Side-chain variants of a minibinder for a MerR family regulator

The site on this MerR family DNA-binding transcriptional regulator from Bacteroidota poses a problem of mixed chemistry. Its largely helical surface sets aromatic and aliphatic side chains among charged ones, so a binder has to cover nonpolar groups without stranding charges away from water.

Target sequence: MKYLINQLSKATEIPIGTIRFYEKSGLIAGEKDEKIKSNNYTYYSEEVIEKLDFIKEAKSVGFTLAEIKDCMDAWFEDRLNTEDKIKLMDDKIAQINAKIEEMQQLKEKLAYAKEVIRNGEC

Starting minibinder, 91 residues: SLEEEMKDDKGSPEAKQRLMDFIDFFKDEITDFMENNPVSKEISKKLKKIKKELQKVKKDVEKNKGSLKDLMKKVDKLVDEFAAIYKEVAQ

Backbone model:
């Protein structure tokens, strides 16, 4: 099955401009159909819909596009076993835990600043 | 040319909003890239320039300054510049 970019946008609920951005950035690829020489449209396979949905899901849990690009080919070509996929999740969880710790340290600095203010001169 | 063959409604309020929304998305992606990748001083300078030009285009869209078609072409060229950097760094 072959899709046009507007059909991808409708199926994935991703704006056309964003889909073009992903294509130009090398996350997805389309093809010219040489049998339809009356137009210059790019056509996309059903696998591209799966890749776009993958990008949406990964971004929703905090992966960056750079991280997604690094793993997506291996993921879709079955070059990642279960342990490899778990490691990707563990690495992201560790990044999130580090950010949580950073935010907790900021809270502590503010609590200390409140004590300094409370003990200050009136 | 491909954009022109599949072009959306140009100059409409909807087309302006889509371009501004895309600019915001693109600026965020550049920021995420810079925060999560060690990049050379030269590349960082290029990325900051792209973000600055995107903000200028967004203001021009908001103020109806220039044709929307030309502003879309400017953004498309900036995407090409980022994509070239992205491809170079990703390898």
């Amino acid at each position: 099955m072959k899709y046009l970019i507007n059909q991808l946008s409708k199926a994935t609920e991703i704006p056309i401009g964003t889909i073009r951005f992903y294509e130009k950035s090398g996350l997805i690829a389309g093809e010219k159909d040489e049998k339809i020489k009356s137009n210059n449209y790019t056509y996309y396979s059903e696998e591209v819909i799966e890749k776009l949905d993958f990008i949406k899901e990964a971004k929703s849990v905090g992966f960056t596009l750079a991280e997604i690009k690094d793993c997506m080919d291996a993921w879709f070509e079955d070059r990642l076993n279960t342990e490899d996929k778990i490691k990707l999740m563990d690495d992201k969880i560790a990044q999130i835990n580090a950010k949580i710790e950073e935010m907790q340290q900021l809270k502590e600095k503010l609590a200390y600043a409140k004590e300094v203010i409370r003990n200050g001169e009136c | 040319s491909l954009e022109e063959e599949m072009k959306d409604d140009k100059g409409s309020p909807e087309a302006k909003q889509r371009l501004m929304d895309f600019i915001d998305f693109f600026k965020d992606e550049i920021t995420d890239f810079m925060e999560n990748n060690p990049v050379s001083k030269e590349i960082s300078k290029k990325l900051k320039k792209i973000k600055k030009e995107l903000q200028k285009v967004k203001k021009d869209v908001e103020k109806n300054k220039g044709s929307l078609k030309d502003l879309m072409k400017k953004v498309d060229k900036l995407v090409d510049e980022f994509a070239a950097i992205y491809k170079e760094v990703a390898q």

Every structure and binding outcome described here was predicted by computation, and none was measured.

The starting design met the target through two helices. From binder helix 2, Phe22, Phe25 and Phe26 gathered around target Phe21, Glu29 formed a salt bridge with target Lys59, and Asn36 lay against target Thr64. From helix 4, Val79 and Phe82 also touched Phe21, Asp76 and Asp80 paired with target Lys24, and Tyr86 and Ala90 reached target Lys69. Each trial edited the best binder so far, called the parent, and was compared with it.

In trial 1, D76E ranked worse than the parent. Binder Asp76, on helix 4, had formed a salt bridge with target Lys24, whereas the variant could not be placed on the target with confidence. Glutamate keeps the charge but adds a methylene group, which suggests that reach mattered as well as charge.

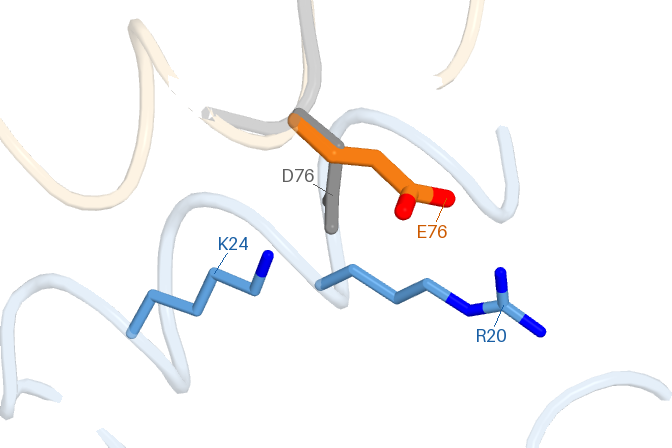
D76E laid onto the parent's pose near target Arg20 and Lys24, with the old side chain gray, the new one orange and target residues blue. In every panel, a dashed line is a polar contact in that particular model; the discussion ignores those that don't recur across predictions.

Trial 2, L2I, left predicted binding essentially unchanged. Leu2, on binder helix 1, had only grazed target Arg20, and its isomer isoleucine made no persistent contact. Binder Asn36 also lost its contact with target Thr64, at no evident cost. The parent was retained.

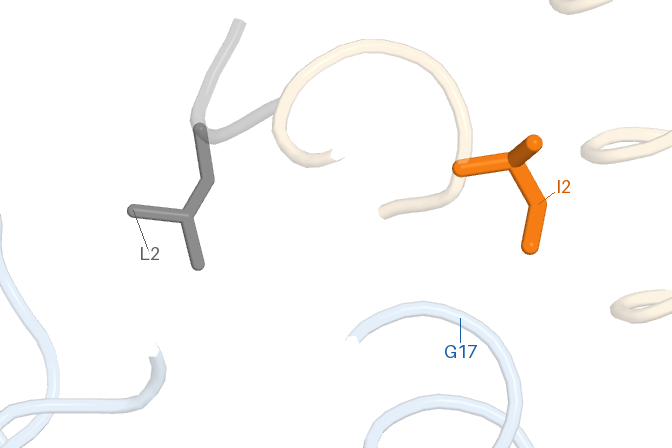
L2I near target Gly17, with the parent laid onto the variant's pose.

The E5K edit of trial 3 was predicted to weaken binding. Glu5, on binder helix 1, had no stable contact with the target, and the variant gave no reliable complex. Reversing a charge might be unfavorable near a site rich in lysine and arginine, but the contacts did not explain the loss.

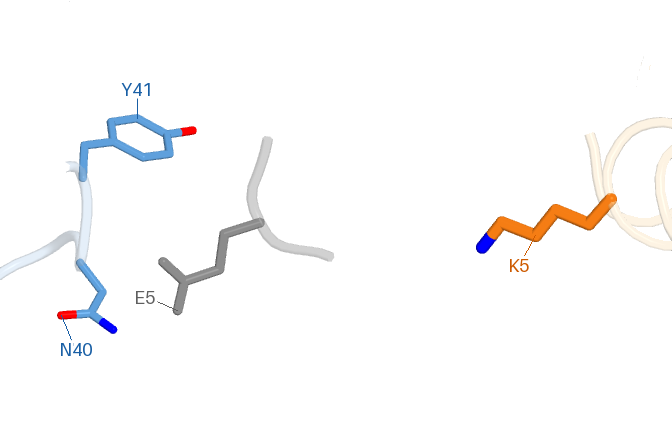
E5K laid onto the parent's pose, with target Asn40 and Tyr41.

In trial 4, L2V ranked about level with the parent and was not kept. The smaller valine gave up leucine's faint contact with target Arg20. Elsewhere, binder Tyr86 lost its hydrogen bonds to the backbone of target Leu65 and Ala66, suggesting that these bonds added little net benefit.

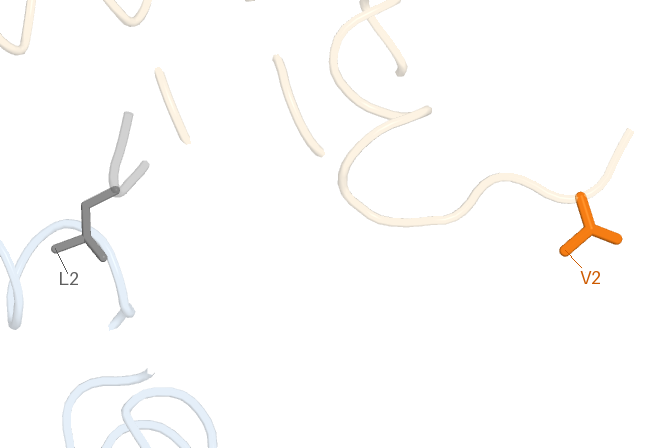
L2V with the parent laid onto the variant's pose and no target residue close enough to be drawn.

Predicted binding was reduced by E29Y in trial 5. Glu29, on binder helix 2, had rested against target Phe21 and Leu65 while its carboxylate paired with target Lys59. No dependable pose emerged with tyrosine. The edit removed the charge and introduced a bulky ring, and either change could have been responsible.

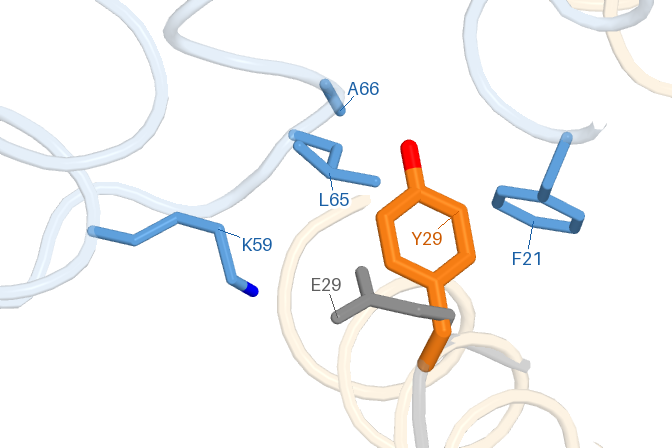
E29Y laid onto the parent's pose, with target Phe21, Lys59, Leu65 and Ala66.

Trial 6, D76A, ranked worse. Alanine cannot form the salt bridge that binder Asp76 made with target Lys24, and the variant's placement was uncertain. Since both a longer acid and a small neutral residue fared worse, this parent appeared to prefer a carboxylate held on a short side chain.

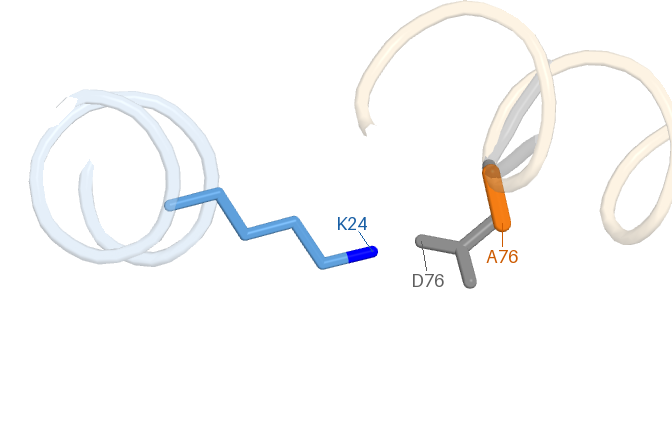
D76A laid onto the parent's pose beside target Lys24.

In trial 7, D32E was predicted to strengthen binding. Asp32, on binder helix 2, had made no lasting contact, whereas Glu32 formed a salt bridge with target Lys59 and lay against target Thr64. The extra methylene group probably brought the carboxylate within reach of the lysine, already a partner of binder Glu29. This variant became the parent.

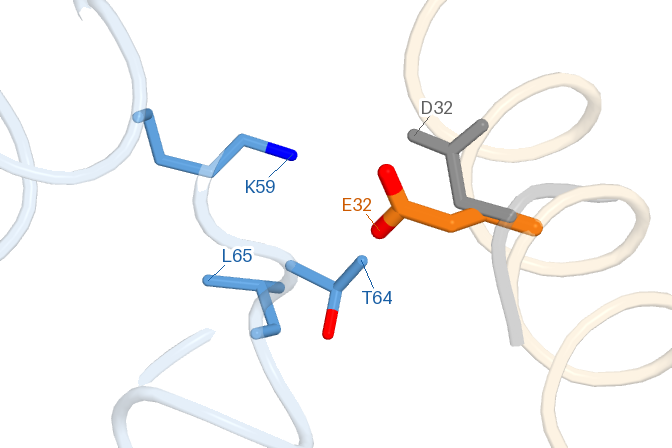
D32E with target Lys59, Thr64 and Leu65.

Trial 8 applied L2I to the new parent, and the ranking hardly moved. Here binder Leu2 had no consistent contact, while Ile2 brushed target Arg20. So marginal a contact apparently counted for little, and leucine was retained.

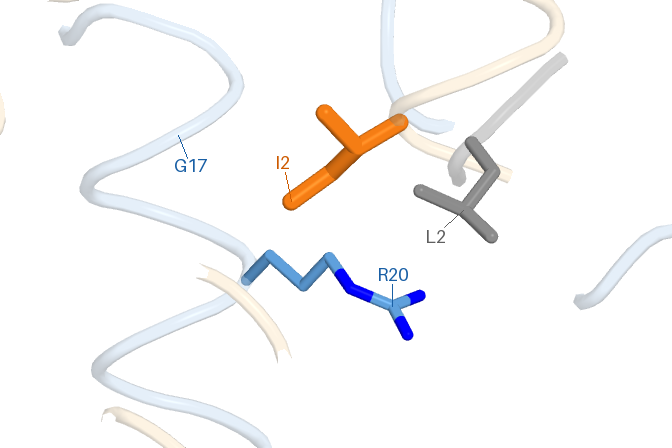
L2I with target Gly17 and Arg20.

F25Y, in trial 9, ranked far worse. Phe25, on binder helix 2, had nestled against target Thr18, Phe21 and Tyr22, but no trustworthy complex was obtained with tyrosine. The only addition was a hydroxyl at the ring tip, which may have lacked room or been buried without a hydrogen-bonding partner.

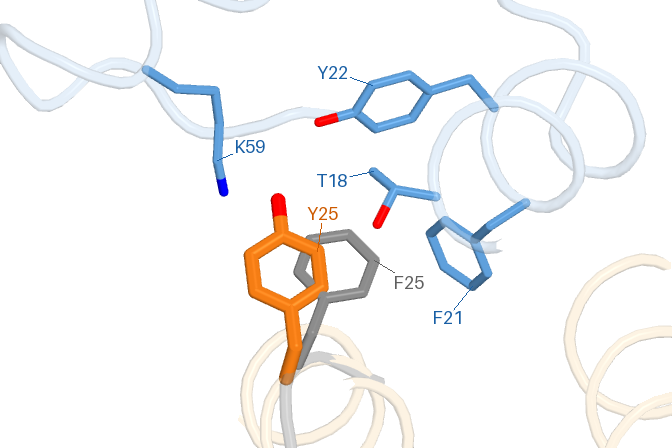
F25Y laid onto the parent's pose, with target Thr18, Phe21, Tyr22 and Lys59.

In trial 10, A83Q greatly reduced predicted binding. Ala83, on binder helix 4, had sat against target Lys24, and the glutamine variant had no well-defined pose. A methyl side chain lets helices approach closely, so a longer, polar one plausibly crowded this part of the interface.

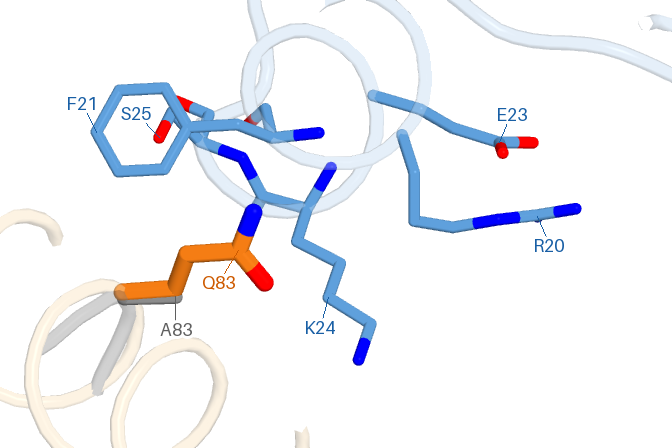
A83Q laid onto the parent's pose, with target Arg20, Phe21, Glu23, Lys24 and Ser25.

Trial 11, F25I, was predicted to weaken binding greatly. The ring of binder Phe25 had contacted target Thr18, Phe21 and Tyr22, and without it the binder could not be positioned reliably. Isoleucine is nonpolar but shorter and branched near the backbone. Together with F25Y, the result suggested a need for phenylalanine's particular shape, with neither hydrophobicity nor aromaticity sufficient alone.

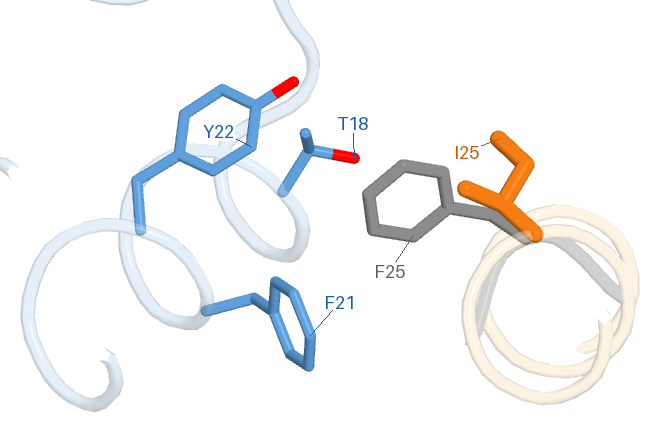
F25I laid onto the parent's pose, with target Thr18, Phe21 and Tyr22.

With V79M in trial 12, predicted binding improved. Met79, on binder helix 4, touched the same target residues as valine had, Phe21 and Lys24, and binder Glu5 gained a contact with target Arg20. The longer, flexible methionine may have fitted more closely against the ring and the hydrocarbon stem of the lysine, although the unchanged partners left this uncertain. The edit was carried forward with D32E.

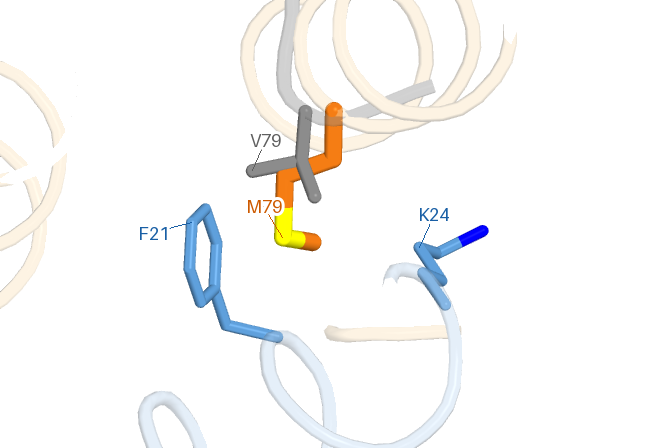
V79M with target Phe21 and Lys24.

In trial 13, L2I made no appreciable difference to the ranking and was not adopted. Binder Leu2 had lightly touched target Gly17 and Arg20, and isoleucine held neither contact. The position seemed too peripheral to discriminate among the aliphatic residues tried.

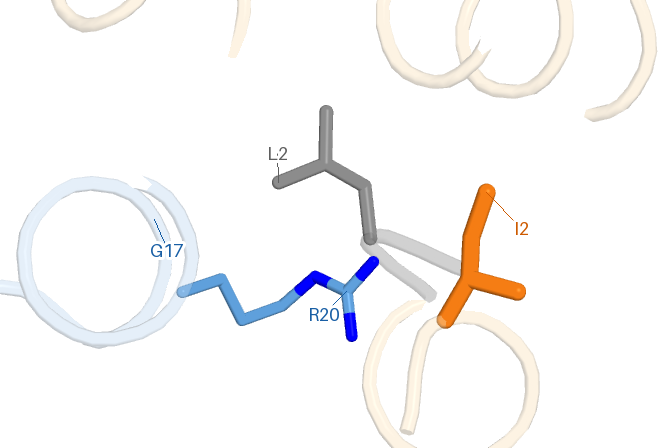
L2I with target Gly17 and Arg20.

The F22L variant of trial 14 ranked far worse than the parent. Phe22, on binder helix 2, had spanned target Gly17, Thr18 and Phe21, whereas leucine reached only Gly17. Contacts also shifted elsewhere: binder Glu5 no longer lay against target Arg20, nor binder Glu29 against Phe21. Binder Asp80, Ala83 and Tyr86 gained packing with target Lys24, Phe21 and Leu65, respectively, but this did not compensate. Glycine leaves a helix surface open, and a broad ring probably covered that patch and its neighbors better than leucine could.

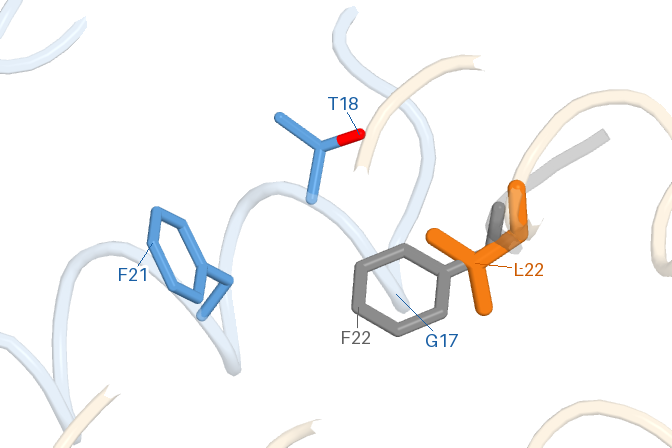
F22L with target Gly17, Thr18 and Phe21.

Trial 15, F22I, sharply reduced predicted binding. Where binder Phe22 had covered target Gly17, Thr18 and Phe21, isoleucine yielded no convincing bound arrangement. Both aliphatic replacements thus fared poorly despite their different branching, pointing to the size and flatness of the ring as the useful properties.

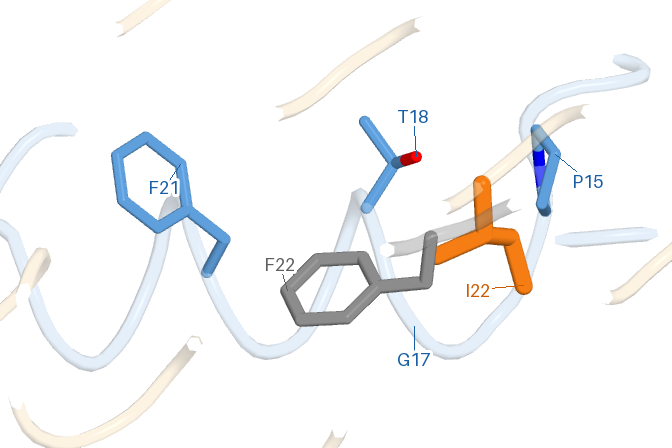
F22I laid onto the parent's pose, with target Pro15, Gly17, Thr18 and Phe21.

In trial 16, Y86F ranked far better. In this parent, Tyr86 on binder helix 4 contacted only target Lys69 and lacked the backbone hydrogen bonds seen in the starting design. Phe86 lay against target Ser25, Leu27, Leu65, Ala66 and Lys69. The adjacent binder residue, Lys87, also gained a hydrogen bond to the backbone of target Lys24 and a contact with Ser25. Removing a hydroxyl that is costly to bury probably let the ring settle against the leucines and drew this end of the helix closer. The edit was kept.

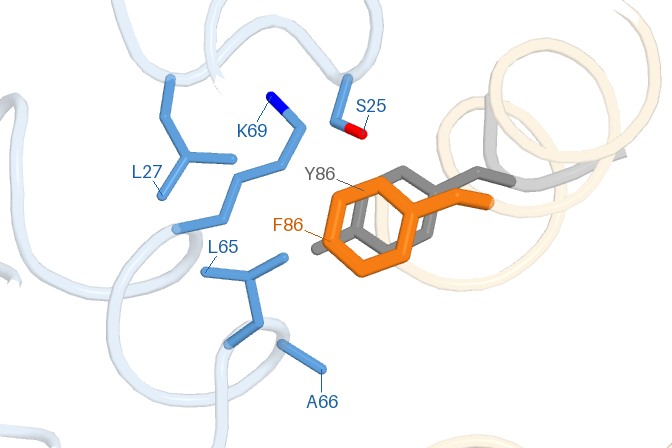
Y86F with target Ser25, Leu27, Leu65, Ala66 and Lys69.

The best design overall combined D32E, V79M and Y86F. It ranked far better than the starting design, and its interface was predicted with confidence.

Final sequence: SLEEEMKDDKGSPEAKQRLMDFIDFFKDEITEFMENNPVSKEISKKLKKIKKELQKVKKDVEKNKGSLKDLMKKVDKLMDEFAAIFKEVAQ

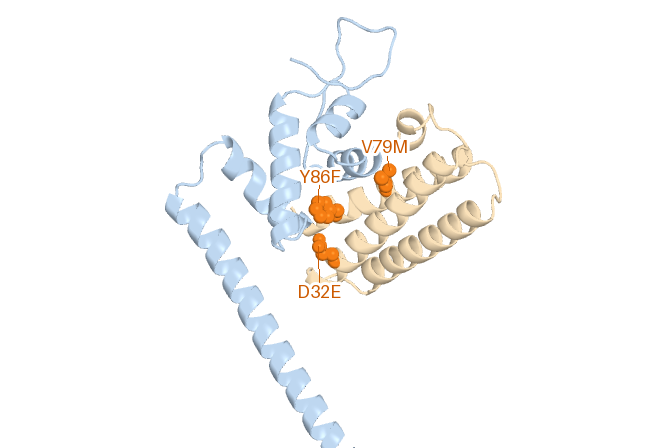
The whole final complex, with the target pale blue, the binder pale orange and the side chains that differ from the start as orange spheres.

For this target, the predictions favored a nonpolar cluster around target Phe21, supplied by binder Phe22, Phe25, Phe26, Met79 and Phe82. Phenylalanine was strongly preferred over the alternatives tried at positions 22 and 25, and methionine outranked valine at 79; positions 26 and 82 were not varied. Phenylalanine at binder position 86 extended the nonpolar contact to target Leu27 and Leu65.

Around that core, the predictions favored acids of suitable length: binder Glu29 and Glu32 facing target Lys59, and aspartate facing target Lys24. Binder Asp76 was preferred when tested, although only the untested Asp80 kept that salt bridge in the final model. Binder position 83 was better left small, while position 2 tolerated leucine, isoleucine or valine. The binder changes that the predictions argued against were aliphatic replacements at 22 or 25, a ring hydroxyl at 25 or 86, tyrosine at 29, glutamate or alanine at 76, glutamine at 83 and charge reversal at 5.